The target is a phosphopantetheine-binding protein from Actinomycetes, possibly a single domain of it.

Target sequence: MWDDRFEQILRPFLPFLPPQEELTPESDLKDLGLDSLGTVQLLGTLEEDYQVRFRDSALTMDTFRTAGVLWDTVRGMLQSTAS

Starting binder sequence: SLQAEEAQRYYEPRFNEVISLLENMEIRDAIERERAKFLIFLAKRQFKQLVEQLYAAKTQAEADAKTAGLSNLVTGLFERVEELEEEEAALAAQ

Predicted structure:
């Protein structure tokens, strides 16, 4: 499961997610208001905060489909850089 | 519907213009170049979906929301082009 830092980074990019509603791995980011410009801004924020870089293989619509897929992508990059 | 046809006629040329600006922009920073390519991909998909949803809208509130979405997308893209042009001008001055 993701840490509070990931959720704090993600929530500002999801204008349709009420503050009291839980963000789950199945939450559809587009339905919660993530748009094309927001997606690129979110990507940059994640790269800066986690010291990772989204390469061509991660730069797909599927990566940003749900909070769970996005977190798994970030976690995978963190595990690769740590090894 | 007439609103959908009018909105598409207004925003599609402007969207095509800003996408062409992004596609033709010379971006020195490889990271920003990759981000711009991804933005272009996402924006084209978002524009198509907004137009489709506008034609499918069943209420005035839905139609107005999708029309606003088209405006926000096009305006946001022009703002992004200006930001990138400023960044390139600053890099060129170095």
């Amino acid at each position: 499961m993701w840490d509070d830092r990931f959720e704090q980074i993600l929530r500002p990019f999801l204008p349709f997610l009420p503050p009291q509603e839980e963000l789950t791995p199945e939450s559809d980011l587009k339905d919660l208001g993530l748009d094309s410009l927001g997606t690129v801004q979110l990507l940059g924020t994640l790269e800066e905060d986690y010291q990772v870089r989204f390469r061509d293989s991660a730069l797909t619509m599927d990566t940003f489909r749900t909070a769970g897929v996005l977190w798994d992508t970030v976690r995978g990059m963190l595990q690769s850089t740590a090894s | 519907s007439l609103q959908a046809e009018e909105a598409q006629r207004y925003y599609e040329p402007r969207f095509n213009e800003v996408i062409s600006l992004l596609e033709n922009m010379e971006i020195r920073d490889a990271i920003e170049r990759e981000r711009a390519k991804f933005l272009i991909f996402l924006a084209k998909r978002q524009f198509k979906q907004l137009v489709e949803q506008l034609y499918a809208a069943k209420t005035q509130a839905e139609a107005d929301a999708k029309t606003a979405g088209l405006s926000n997308l096009v305006t946001g893209l022009f703002e992004r082009v200006e930001e990138l042009e400023e960044e390139e001008a600053a890099l060129a001055a170095q």

All structures and effects on binding described here are computed, not measured.

When Phe38Thr is introduced into the starting binder, predicted binding declines sharply. Phe38, on the binder's second helix, rests against target Leu43, Leu59, Thr60 and Phe64, a mostly nonpolar patch. With threonine, the binder cannot be placed reliably on the target, probably because a small, partly polar side chain covers too little of that patch.

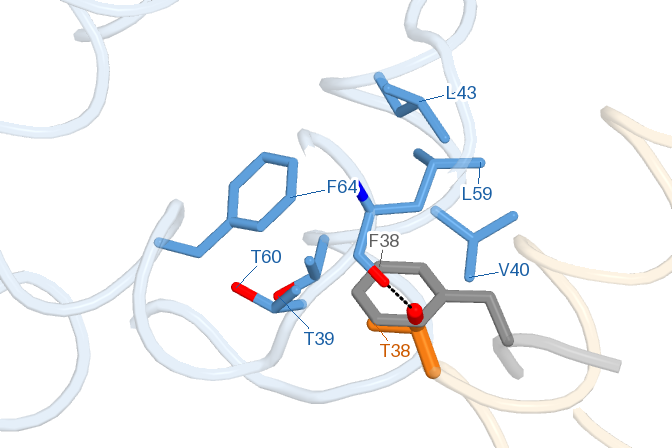
Binder substitution Phe38Thr, with the old side chain in gray, the new one in orange, and target residues including Leu43, Leu59 and Phe64 in blue. Each close-up shows one of several predicted models, with close polar atoms joined by dashes; the text follows the consensus of the predictions, so the two can differ.

Phe38Val vs. the starting binder, still the best design so far: much weaker predicted binding. The ring's contacts with the same target patch give way to an uncertain binding arrangement. Valine is about the size of threonine but fully nonpolar, so hydrophobic character alone appears insufficient here.

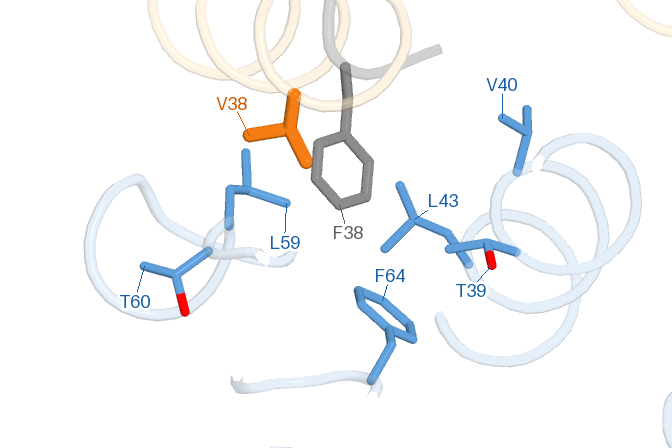
Binder substitution Phe38Val, with target Thr39, Val40, Leu43, Leu59, Thr60 and Phe64.

Leu39Ser/Leu42Gln is worth a look, because it is predicted to impair binding severely. On the binder's second helix, Leu39 lies against target Ser36, Leu37 and Val40, and Leu42 against target Ser36, Thr39 and Met61. The polar replacements yield no dependable complex. Loss of nonpolar surface is a likely cause, though the effects of the two substitutions cannot be separated.

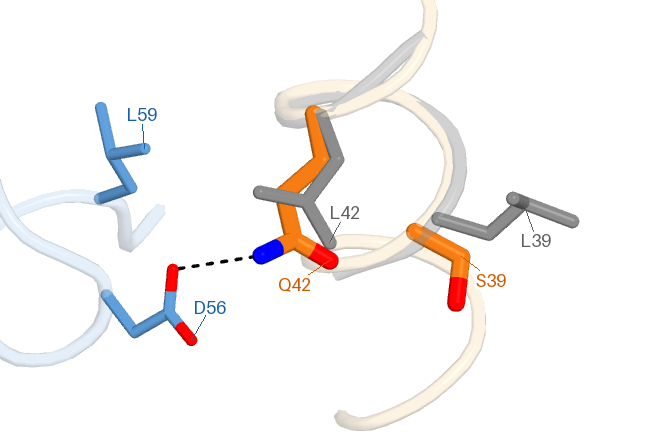
Binder substitutions Leu39Ser/Leu42Gln, with the old binder laid onto the new pose and target Asp56 and Leu59 drawn.

Applied to the best design so far, Ala36Val/Phe41Met is predicted to favor binding. Binder position 36 makes no stable target contact as either alanine or valine. Binder Phe41 sits against target Met61, whereas the new methionine only grazes it, and binder Arg35 and Phe38 lose contact with target Leu43. These contacts do not explain the gain, and neither substitution can take the credit alone. Both are carried forward.

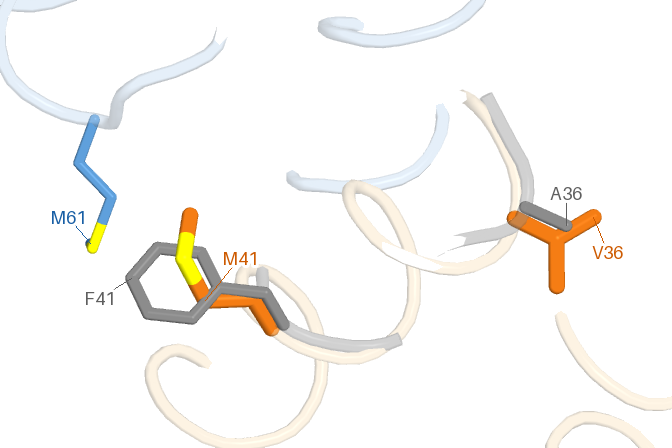
Binder substitutions Ala36Val/Phe41Met, with target Met61.

With Leu77Met introduced, the computed affinity falls far below that of the best design so far. Leu77 reaches from the binder's third helix to target Leu37, and with methionine there the binder has no well-defined placement. Both side chains are nonpolar, so leucine's branched shape may matter, either for this contact or for supporting the binder's helices. Leu77 stays.

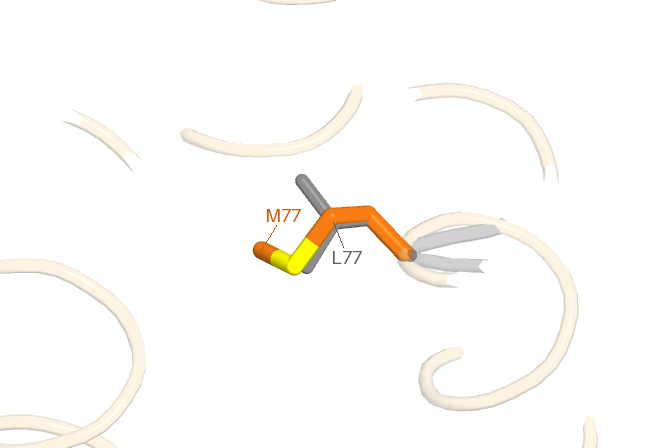
Binder substitution Leu77Met, with the old binder laid onto the new pose and no target residue close enough to draw.

When Glu34Gln/Gln46His is introduced into the best design so far, modelled binding declines steeply. Beforehand, binder Glu34 sits near the like-charged target Asp56, while binder Gln46 hydrogen-bonds to the backbone and side chain of target Ser36. Afterwards the complex is too uncertain to read. Removing a repulsion should be harmless, so suspicion falls on histidine failing to replace the glutamine amide, but the pair does not isolate this.

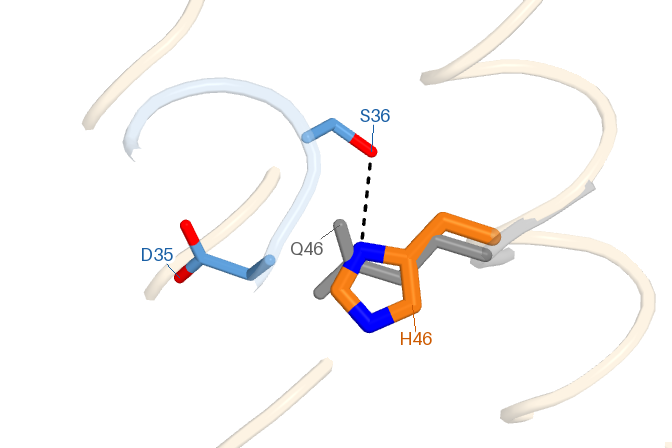
Binder substitution Gln46His, with target Asp35 and Ser36.

Arg45His vs. the best design so far: stronger predicted binding. Binder position 45, on the second helix, leans on target Met61 both before and after, so the contacts offer no clear explanation. A compact, largely neutral ring may suit the methionine better than a long, charged side chain does. His45 is carried forward.

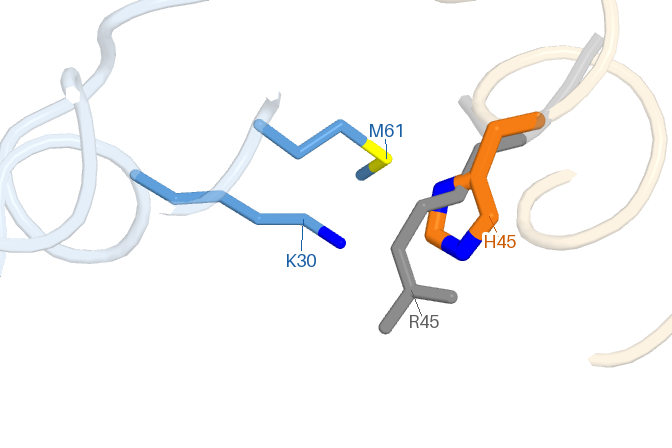
Binder substitution Arg45His, with target Lys30 and Met61.

Arg35Ile/Ala43Tyr merits a look, because it greatly impairs predicted binding relative to the best design so far. Binder Arg35 forms a salt bridge with target Glu47, and binder Ala43 just brushes target Ser36. The substituted binder finds no convincing position. Isoleucine cannot keep the charge pair, and tyrosine may be too bulky for alanine's place; either or both could account for the loss.

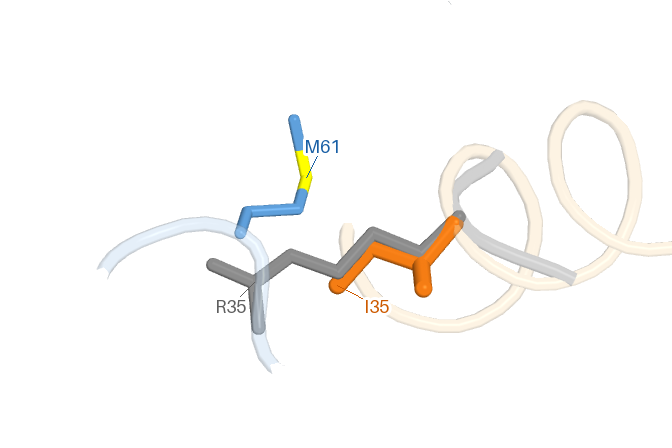
Binder substitution Arg35Ile, with the old binder laid onto the new pose and target Met61 drawn.

Applied to the best design so far, Met41Lys is roughly neutral for predicted binding. The glancing contact between binder Met41 and target Met61 disappears, and lysine finds no steady partner. Binder Phe38 also loses a contact with target Thr39. Position 41 seems peripheral enough to tolerate a charge, but with no gain, Met41 stays.

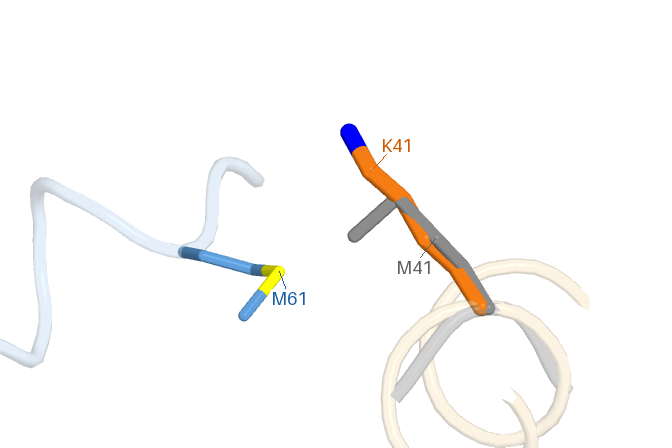
Binder substitution Met41Lys, with target Met61.

With Phe38Arg introduced, the expected affinity drops far below that of the best design so far. In that design, binder Phe38 contacts target Thr39, Leu59, Thr60 and Phe64; with arginine, no reliable complex emerges. Arginine has plenty of length, but its charge is probably costly to bury against this largely nonpolar surface.

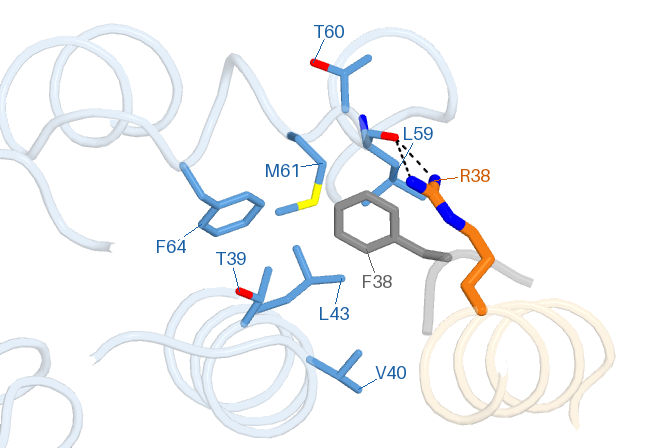
Binder substitution Phe38Arg, with target residues including Thr39, Leu59, Thr60 and Phe64.

When His45Ala/Gln46Arg is introduced into the best design so far, predicted binding declines heavily. Binder His45 rests on target Met61 and binder Gln46 hydrogen-bonds to target Ser36, but the new design's placement is too doubtful to assign contacts. Alanine offers the methionine little surface, and arginine is longer than glutamine and lacks its hydrogen-bond acceptor. Either change could be responsible.

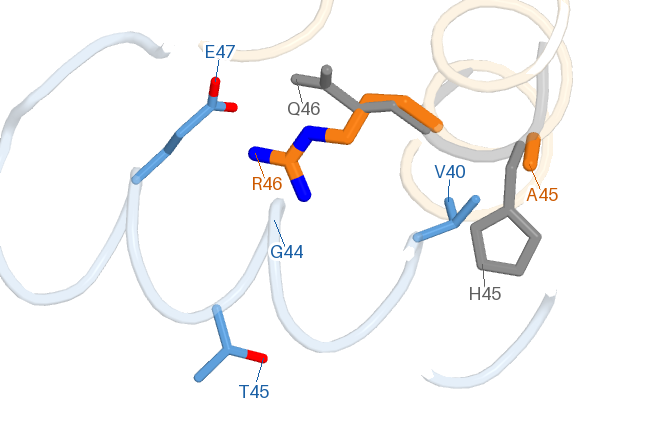
Binder substitutions His45Ala/Gln46Arg, with the old binder laid onto the new pose and target Val40, Gly44, Thr45 and Glu47 drawn.

Glu34Lys vs. the best design so far: stronger computed binding. Glutamate at this position on the binder's second helix puts a negative charge close to target Asp56, whereas lysine forms a salt bridge with the same aspartate. Turning a repulsion into an attraction is the likely source of the gain. Lys34 is carried forward.

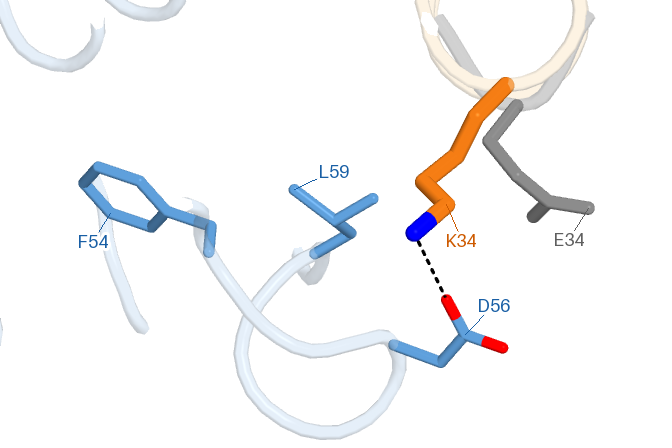
Binder substitution Glu34Lys, with target Phe54, Asp56 and Leu59.

Leu39Ile/Lys48Arg deserves a look, because it is predicted to bind far more weakly than the best design so far. Binder Leu39 fits against target Ser36, Leu37 and Val40, while binder Lys48 has no lasting target contact. Although both substitutions are conservative, the binding arrangement becomes uncertain. Isoleucine branches closer to the backbone and may fit the site poorly, though a contribution from Arg48 cannot be excluded.

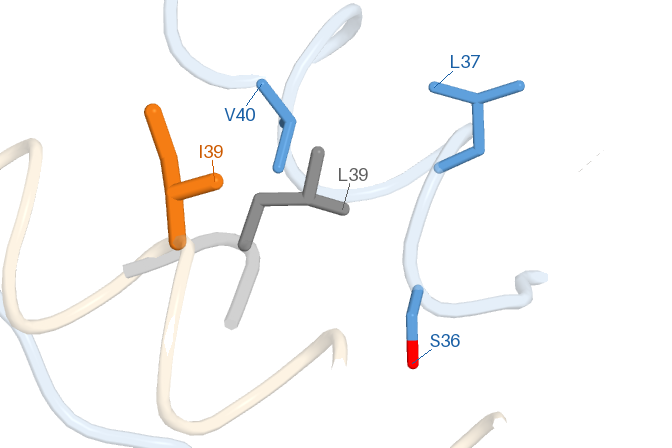
Binder substitution Leu39Ile, with target Ser36, Leu37 and Val40.

Applied to the best design so far, Ala43Gly leaves modelled binding about the same. Binder position 43 only skims target Ser36 with either residue, and the backbone of binder Leu42 gains a hydrogen bond to that serine. Glycine's lower helix propensity may offset any benefit from the new bond. Ala43 stays.

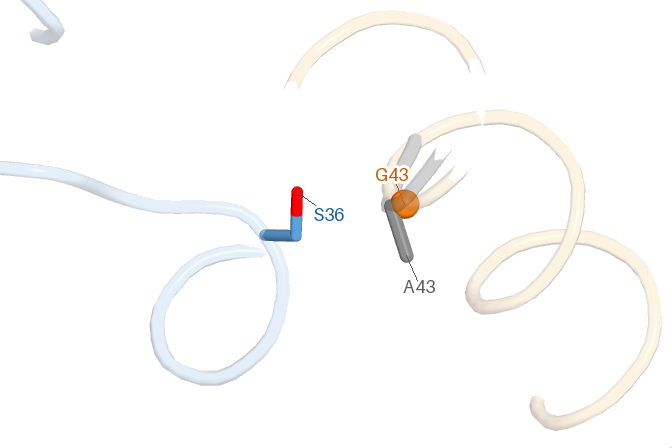
Binder substitution Ala43Gly, with target Ser36.

With Arg35Lys/Phe38Met introduced, predicted affinity falls steeply from that of the best design so far. Binder Lys35 keeps the salt bridge to target Glu47 and remains near the like-charged target Arg53, but trades contact with target Val40 for Leu43 and Leu59. Binder Met38 retains target Leu59, Thr60 and Phe64 while losing Thr39 and Leu43. Elsewhere, binder Lys34 and Leu42 gain close contact with target Asp56 and Met61, respectively.

Much of the interface survives, so the contacts do not fully explain the size of the loss. A flexible methionine may fill the patch less well than an aromatic ring, but its effect is not separated from that of the lysine.

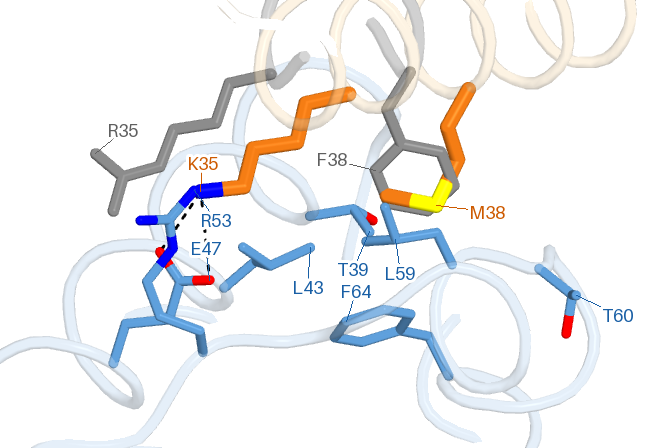
Binder substitutions Arg35Lys/Phe38Met, with target residues including Leu43, Glu47, Arg53, Leu59 and Phe64.

When Phe38Asn is introduced into the best design so far, computed binding declines drastically. Binder Phe38 spans target Thr39, Leu43, Leu59, Thr60 and Phe64, and asparagine leaves no trustworthy model of the complex. Together with the threonine, valine and arginine results, this suggests that the site needs both bulk and nonpolar character.

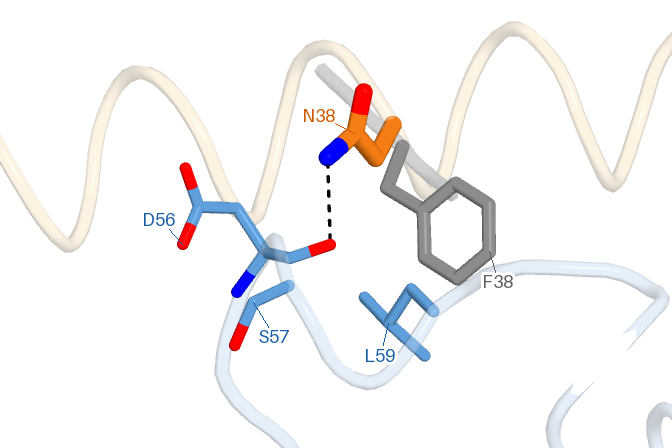
Binder substitution Phe38Asn, with the old binder laid onto the new pose and target Asp56, Ser57 and Leu59 drawn.

His45Tyr vs. the best design so far: about equivalent in predicted binding. Tyrosine on the binder lies against target Met61, as histidine does. This fits the idea that an aromatic ring suits the methionine, with no evident benefit from a larger one. His45 stays.

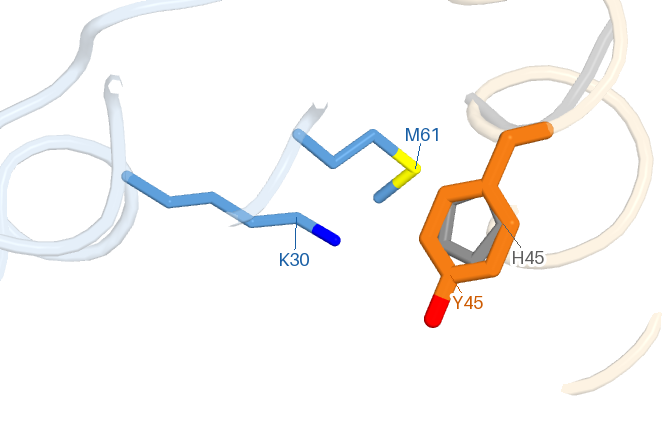
Binder substitution His45Tyr, with target Lys30 and Met61.

Leu39Glu/Leu42Asn is worth noting, because it severely impairs predicted binding compared with the best design so far. Binder Leu39 covers target Ser36, Leu37 and Val40, and binder Leu42 meets target Ser36 and Thr39. With the replacements, the binder cannot be positioned with any certainty. As with Leu39Ser/Leu42Gln, polar side chains seem ill suited to this stretch of target helix, though each position's share is unknown.

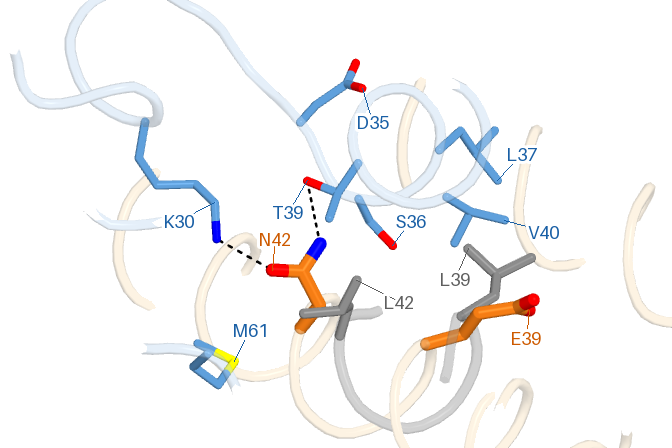
Binder substitutions Leu39Glu/Leu42Asn, with target residues including Ser36, Leu37, Thr39 and Val40.

The best design overall carries Glu34Lys/Ala36Val/Phe41Met/Arg45His. It is predicted to bind far better than the starting binder, and its interface is modelled with confidence.

Final binder sequence: SLQAEEAQRYYEPRFNEVISLLENMEIRDAIERKRVKFLIMLAKHQFKQLVEQLYAAKTQAEADAKTAGLSNLVTGLFERVEELEEEEAALAAQ

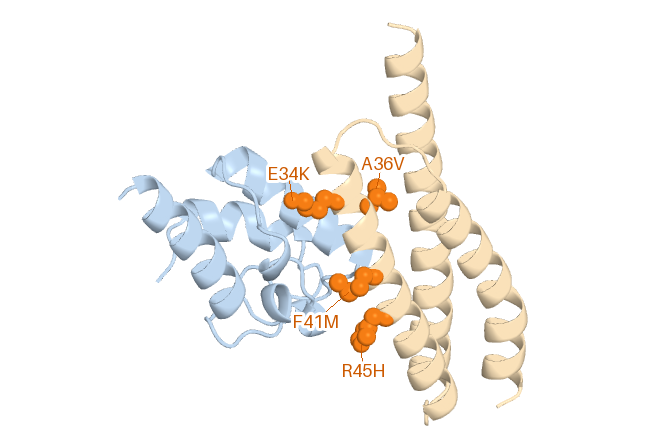
The whole final complex, with the target in pale blue, the binder in pale orange, and side chains that differ from the start as orange spheres.

The predictions favor a binder that presents a nonpolar core on its second helix. The clearest preference is for phenylalanine at binder position 38, against target Thr39, Leu43, Leu59, Thr60 and Phe64. Beside it, leucines at binder positions 39 and 42 cover the target helix from Ser36 to Val40, and binder Leu77 reaches target Leu37 from the third helix. At binder position 45, a histidine or tyrosine ring against target Met61 is favored over arginine.

Around this core, the predictions favor complementary polar groups, most clearly binder Lys34 opposite target Asp56. Binder Arg35 pairs with target Glu47 and binder Gln46 hydrogen-bonds to target Ser36, although the evidence for their importance, like that for binder Leu39 and Leu42, comes from paired substitutions. Binder Ile31 contacts target Arg53 and binder Gln49 hydrogen-bonds to target Lys30, but neither is varied. There is some latitude at binder position 41, which accepts methionine or lysine, and at 43, which accepts alanine or glycine.

On the binder, the predictions argue against small, polar or charged residues at 38, polar pairs at 39 and 42, and a negative charge at 34. Even conservative replacements of the interface leucines call for caution, since Leu77Met and the design containing Leu39Ile both show large predicted losses.